# Shaping an antibody interface against NifW

The starting design was an antibody Fv modelled against the nitrogenase-stabilizing/protective protein NifW from Gammaproteobacteria. All structures and outcomes here were computed, and no affinity was measured.

Target sequence: MNQSTIQQVIANFTSIEQALEHFEIEFDSKFINEYRVPLMKRFNGNLILAKPDDWFSARRALKNAYCKIQRGRLDPHTRSACRGCTTCQRR

Starting design: VH: QVQLVQSGAEMKKPGSSVKVSCKASGGIFNDYTIDWVRQAPGQGLEWMGGIIFISGTTKYAEKFQGRLTITADRATNTAYMELSSLRFEDTAIYYCARDEVTEVRAFGFDYWGQGTLVTVSS VL: DIVMTQSPLSLPVTPGEPASISCRSNQSLQKSTAFPLFNWYLQRPGQSPQVLIYFASYRAPGVPDRFSGSGSGTDFTLKISRVEAEDVGVYYCMQALQTPLTFGPGTKVDIK

Binder residues carry the prefix H: (heavy chain) or L: (light chain), and target residues carry none. Numbering runs sequentially along each chain.

CDR-H3 lay along a target helix, pairing H:D99 with K41 and H:E103 with R42, while H:E100 formed a salt bridge to R73. H:V104 rested on G45, I48 and L49, and H:F107 on K41. In the light chain, the backbones of L:A34 and L:F35 hydrogen-bonded to N44, while the rings of L:F35, L:Y54, L:F55 and L:Y58 covered the surface around M40 and K41. This design was the first running best.

## Round 1

H:E103D/H:V104A/H:F107L was expected to make little difference and was not kept. The shorter H:D103 held the R42 salt bridge but lost L49, H:A104 reached only G45, and H:L107 merely grazed K41. New packing of H:V101 on K41 and H:R105 on I48 may have offset these losses.

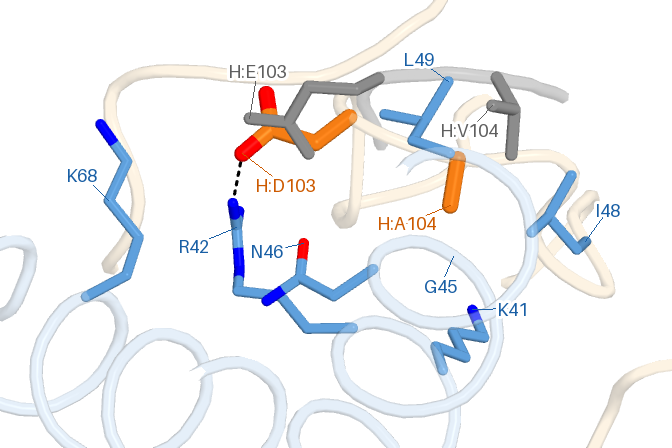
H:E103D/H:V104A is shown near R42, G45, I48 and L49, with old side chains gray, new ones orange and target residues blue. Here and below, any dashes link polar atoms that lie close in one sampled model; the discussion ignores those that don't recur across predictions.

## Round 2

H:V101W/L:A34W/L:F55W was expected to hurt and was dropped. Previously, L:A34 had sat against F43, L:F55 had covered M40 and K41, and H:V101 had brushed R42. The variant could not be placed reliably. Tryptophan may have been too bulky for at least one of these sites.

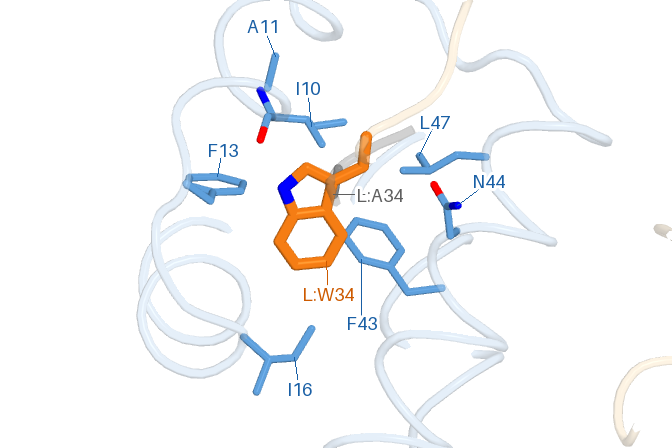
L:A34W is shown with I16, F43, N44 and L47.

## Round 3

The substitutions H:T33D/H:E103D/H:R105V were expected to hurt, so the running best stood. Of the original residues, only H:E103 had steady target contacts, with R42 and L49. No dependable pose emerged, and since H:E103D had been tolerated in round 1, the contacts left the decline unexplained.

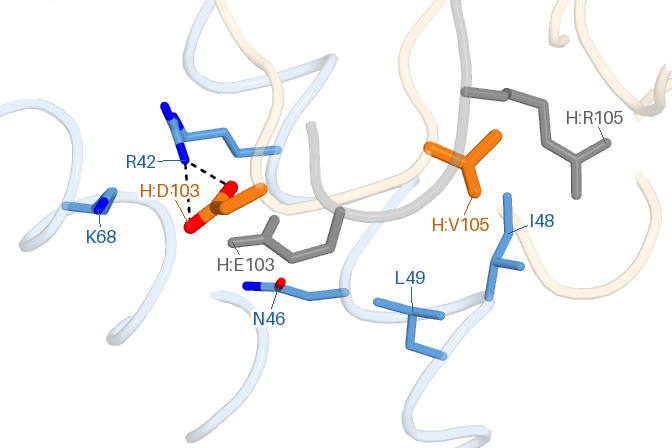
H:E103D/H:R105V is shown near R42, I48, L49 and K68.

## Round 4

H:R105K/L:L37K was expected to hurt badly and was discarded. H:R105 had made no steady contact, and L:L37 had only skimmed N44 and I48. The variant's position was uncertain, but lysine at L:37 may have put an unpaired charge close to nonpolar I48.

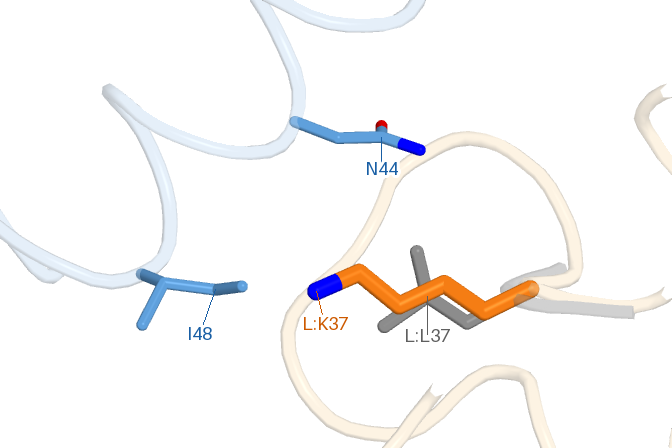
L:L37K is shown beside N44 and I48.

## Round 5

The pair H:D99W/H:F107K was expected to hurt greatly and was rejected. Both original residues had engaged K41, H:D99 through charge and H:F107 through packing. No reliable complex was obtained. Removing an acid while adding bulk and a positive charge plausibly made the site inhospitable to the target's lysine.

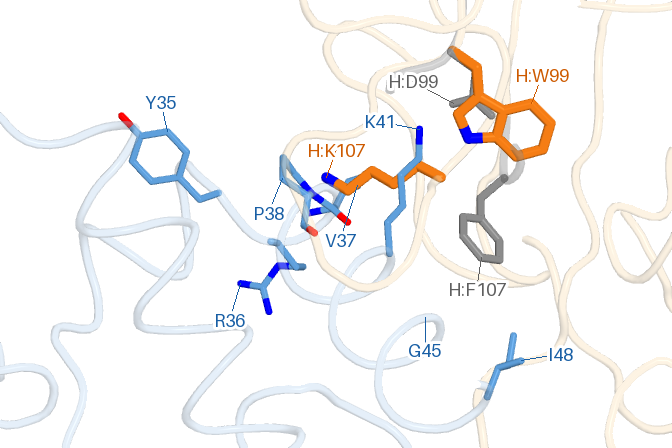
H:D99W/H:F107K is laid onto the earlier pose, near P38, K41, G45 and I48.

## Round 6

H:D99N/L:Q30N was expected neither to help nor to hurt, and the starting design stayed. Neutral H:N99 gave up the K41 salt bridge, and L:N30 lost a faint contact with A11, while H:F107 gained packing on G45. That salt bridge therefore appeared dispensable in this setting.

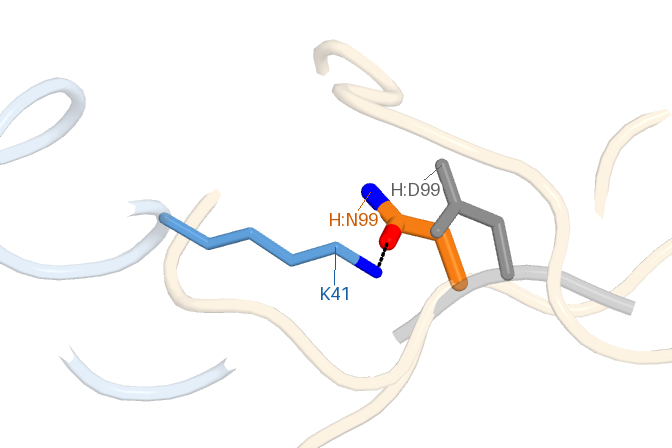
H:D99N is shown beside K41.

## Round 7

Together, H:E103Y/L:F35Y was expected to hurt severely, and neither substitution was kept. H:E103 had paired with R42, and L:F35 had nestled among S15, I16, M40 and N44. With no trustworthy pose for the variant, either the lost charge or a hydroxyl forced into a snug site could have been responsible.

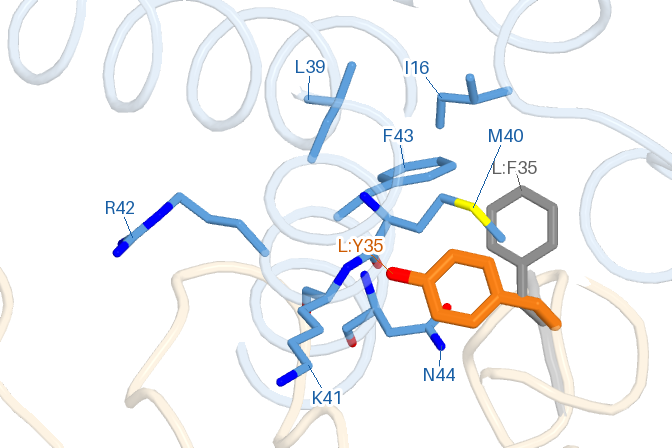
L:F35Y is laid onto the earlier pose, with I16, M40, F43 and N44.

## Round 8

H:V101G/H:R105Y was expected to help and became the running best. Where valine had only brushed R42, H:G101 hydrogen-bonded to it through the backbone. H:Y105, like the arginine before it, made no steady contact.

CDR-H1 also joined in, with H:I28 on Y35, H:F29 on P38 and a salt bridge from H:D31 to R42. In exchange, H:E103 left L49, H:V104 left I48, and H:G108 lost its backbone bond to K41. Glycine's flexibility may have let the loop settle differently, although its effect was not isolated.

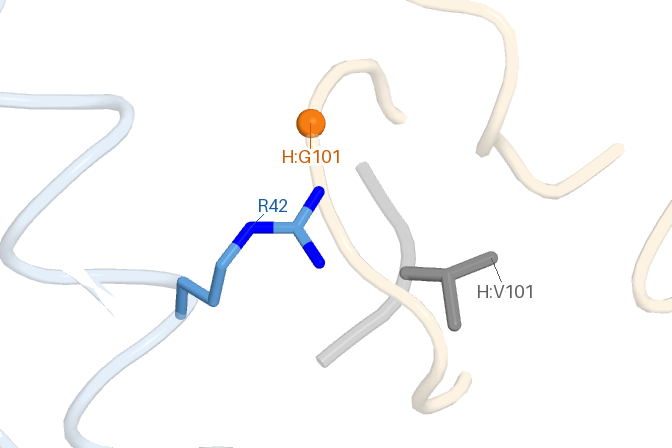
H:V101G is shown beside R42, with the old binder laid onto the new pose.

## Round 9

Little change was expected from H:D99T/H:G108T, which was not carried forward. H:T99 lost the salt bridge to K41, but H:T108 packed against that lysine and hydrogen-bonded to it. H:A106 also met K41, while H:F107 withdrew from K41 and I48. One way of holding the lysine seemed to replace another.

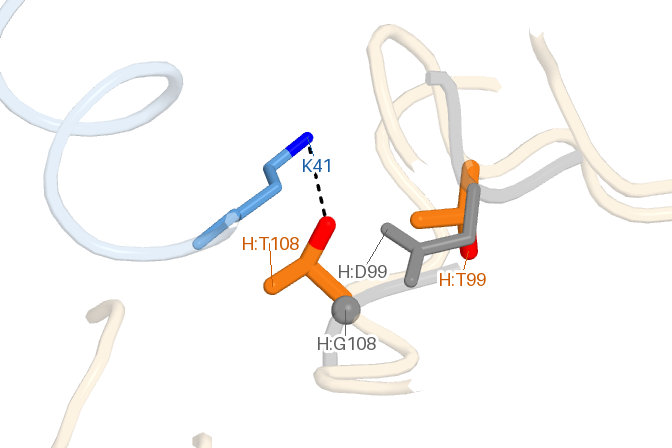
H:D99T/H:G108T is shown around K41.

## Round 10

H:D31I/L:L37S/L:Y58F was expected to hurt and was set aside. H:I31 lost the R42 salt bridge, and L:S37 made no steady contact. Lacking the hydroxyl, L:F58 no longer hydrogen-bonded to the T14 backbone and instead lay against F13, T14, S15 and M40. The binder shifted, and H:G101 also released R42. The new packing apparently did not repay the lost polar contacts.

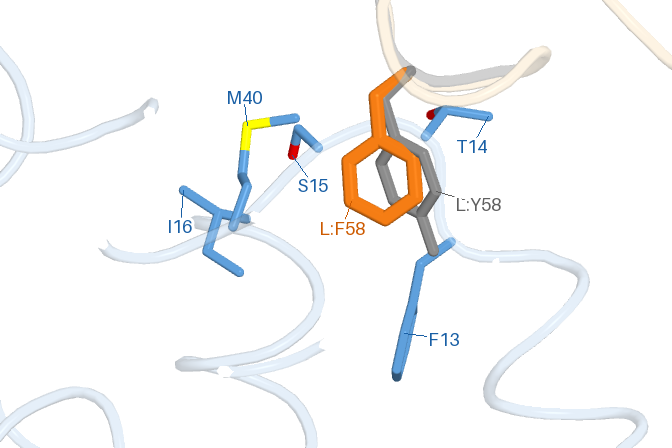
L:Y58F is shown with F13, T14, S15 and M40, the old binder laid onto the new pose.

## Round 11

The combination L:Y54G/L:Y58F was expected to hurt, leaving the running best unchanged. Glycine removed the framework ring that had covered V37 and K41, and L:F58 again traded its hydrogen bond for packing. In the shifted pose, H:F107 reached V37 and M40, but H:D31 and H:G101 both lost R42. The parallel with round 10 suggested a role for the L:Y58 hydroxyl without proving it.

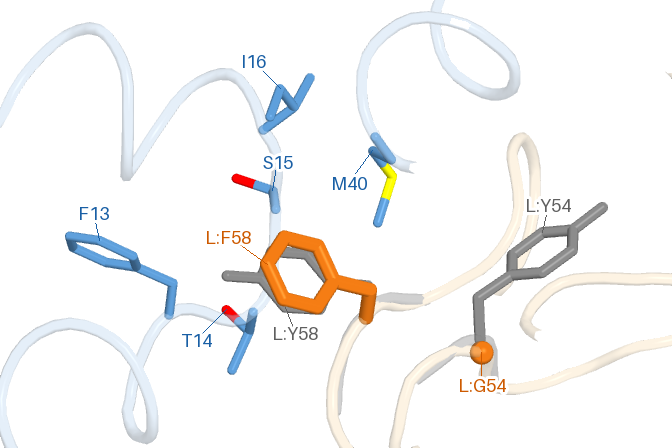
L:Y54G/L:Y58F is shown with F13, T14, S15 and M40, the old binder laid onto the new pose.

## Round 12

H:G101R/L:F35V/L:F55M was expected to hurt substantially and was dropped. H:G101 had bonded to R42, and both phenylalanines had lain against M40. The variant had no well-defined pose. Arginine may have repelled R42, and losing the rings may have left M40 poorly covered.

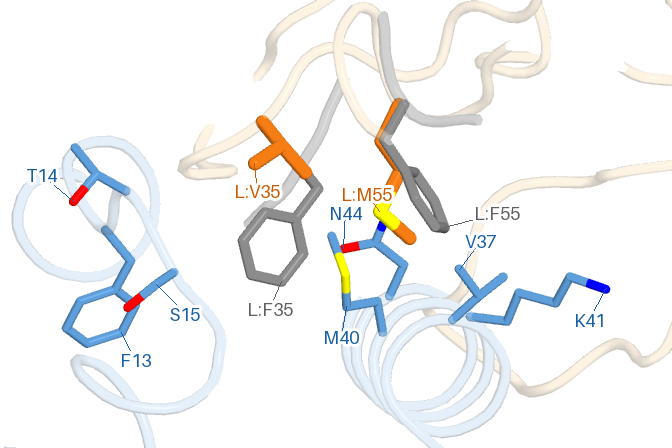
L:F35V/L:F55M is laid onto the earlier pose, near S15, M40, K41 and N44.

## Round 13

H:F107D/L:T99E was expected to help, and both substitutions entered the running best. H:F107 had touched K41, G45 and I48, whereas H:D107 packed only against K41, without a salt bridge. Neither residue at L:99 contacted the target steadily. The contacts did not explain the gain, though added negative charge might have suited this basic surface.

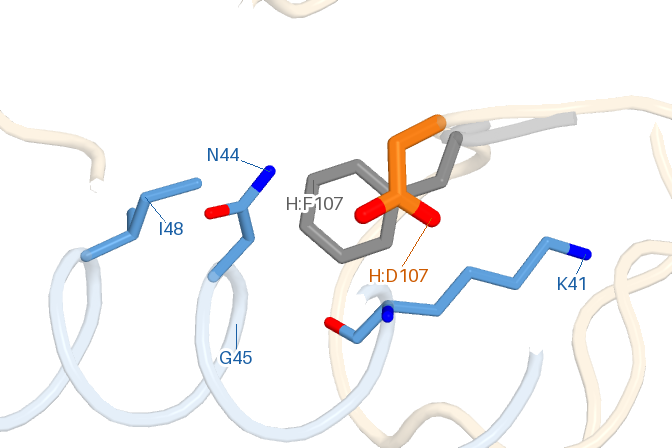
H:F107D is shown with K41, N44, G45 and I48.

## Round 14

H:D110R/L:F35Y was expected to hurt badly and was not adopted. In the running best, H:D110 formed a salt bridge with K41, so arginine probably turned attraction into repulsion. The variant could not be positioned with confidence. L:F35Y had now appeared in two large declines, both times alongside the loss of an acid.

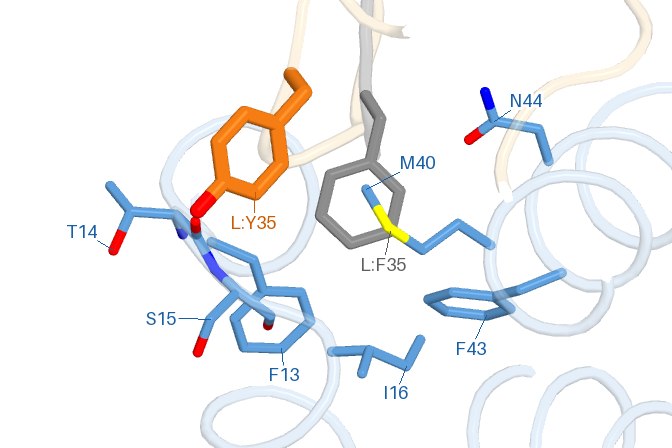
L:F35Y is laid onto the earlier pose, among S15, I16, M40 and N44.

## Round 15

The substitutions H:G101L/H:E103R were expected to hurt greatly and were rejected. H:L101 kept the backbone bond to R42, but H:R103 lost its salt bridge there and only grazed G45 and L49. H:I28, H:F29 and H:D31 lost R73, P38 and R42 respectively, although H:E100 gained a salt bridge to R73. Charge reversal near R42 was a plausible cause, perhaps compounded by leucine's bulk.

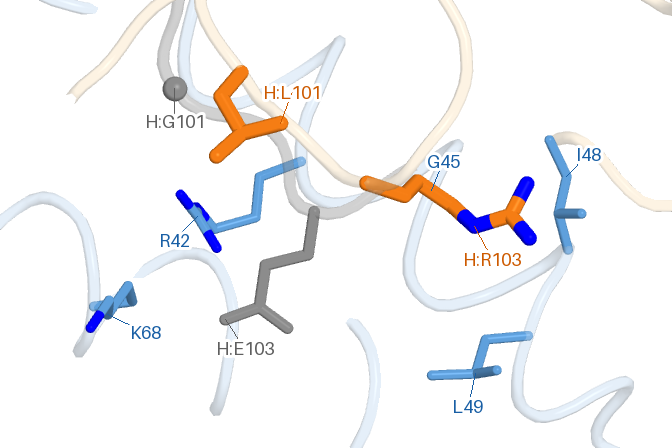
H:G101L/H:E103R is shown near R42, G45, L49 and K68.

## Round 16

H:D107F/L:Q30L/L:T33V was expected to help greatly and became the running best. The restored H:F107 reached beyond K41 to N44, G45 and I48. L:L30 packed against A11, replacing glutamine's hydrogen bond to that residue's backbone, and L:V33 kept threonine's contacts with N44 and I48. Better nonpolar coverage was a reasonable explanation, though no single substitution could be credited. The result also cast doubt on whether H:D107 had driven the gain in round 13.

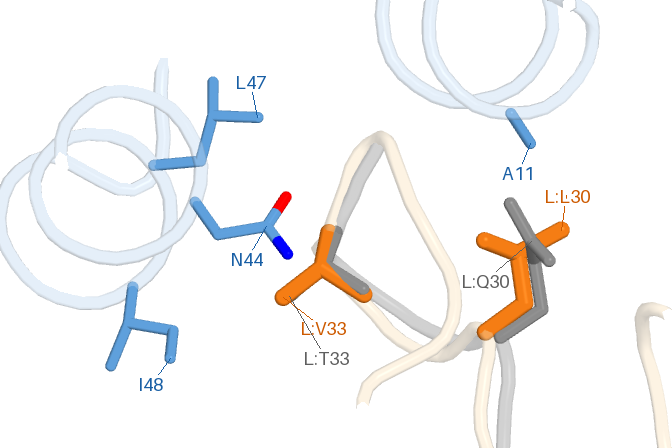
L:Q30L/L:T33V is shown with A11, N44, L47 and I48.

## The resulting design

The overall best carried H:V101G/H:R105Y/L:Q30L/L:T33V/L:T99E. It was predicted to be far better than the start, and its interface was modelled with confidence.

Final sequence: VH: QVQLVQSGAEMKKPGSSVKVSCKASGGIFNDYTIDWVRQAPGQGLEWMGGIIFISGTTKYAEKFQGRLTITADRATNTAYMELSSLRFEDTAIYYCARDEGTEVYAFGFDYWGQGTLVTVSS VL: DIVMTQSPLSLPVTPGEPASISCRSNQSLLKSVAFPLFNWYLQRPGQSPQVLIYFASYRAPGVPDRFSGSGSGTDFTLKISRVEAEDVGVYYCMQALQEPLTFGPGTKVDIK

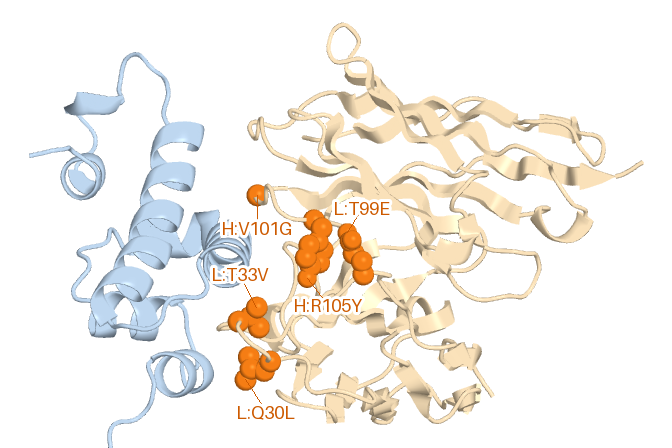
The whole complex is shown with the target pale blue, the binder pale orange and side chains that differ from the start as orange spheres.

## What NifW asked of a binder

The predictions favored acids and backbone hydrogen bonds around the target's basic residues. In the final model, H:D99 and H:D110 paired with K41, H:D31 with R42, and H:E103 with K68, although H:D99 had seemed replaceable by small polar residues. The backbones of H:E100 and H:G108 also held K41, and glycine at H:101 bonded to R42.

Around these charges, the predictions favored nonpolar side chains: H:V104, H:F107 and L:V33 over the G45, I48 and L49 patch, L:L30 on A11, and H:I28 and H:F29 on Y35 and P38. They also favored keeping the aromatic L:F35, L:Y54, L:F55 and L:Y58 around M40 and K41, along with the L:Y58 bond to T14 and the CDR-L1 backbone bonds to N44.

Because substitutions always came in groups, the warnings remained inferences. The predictions disfavored new positive charge near K41, R42 or I48, bulky residues at H:99, H:101 or L:34, and changes to the light chain's aromatic contacts, even by a hydroxyl.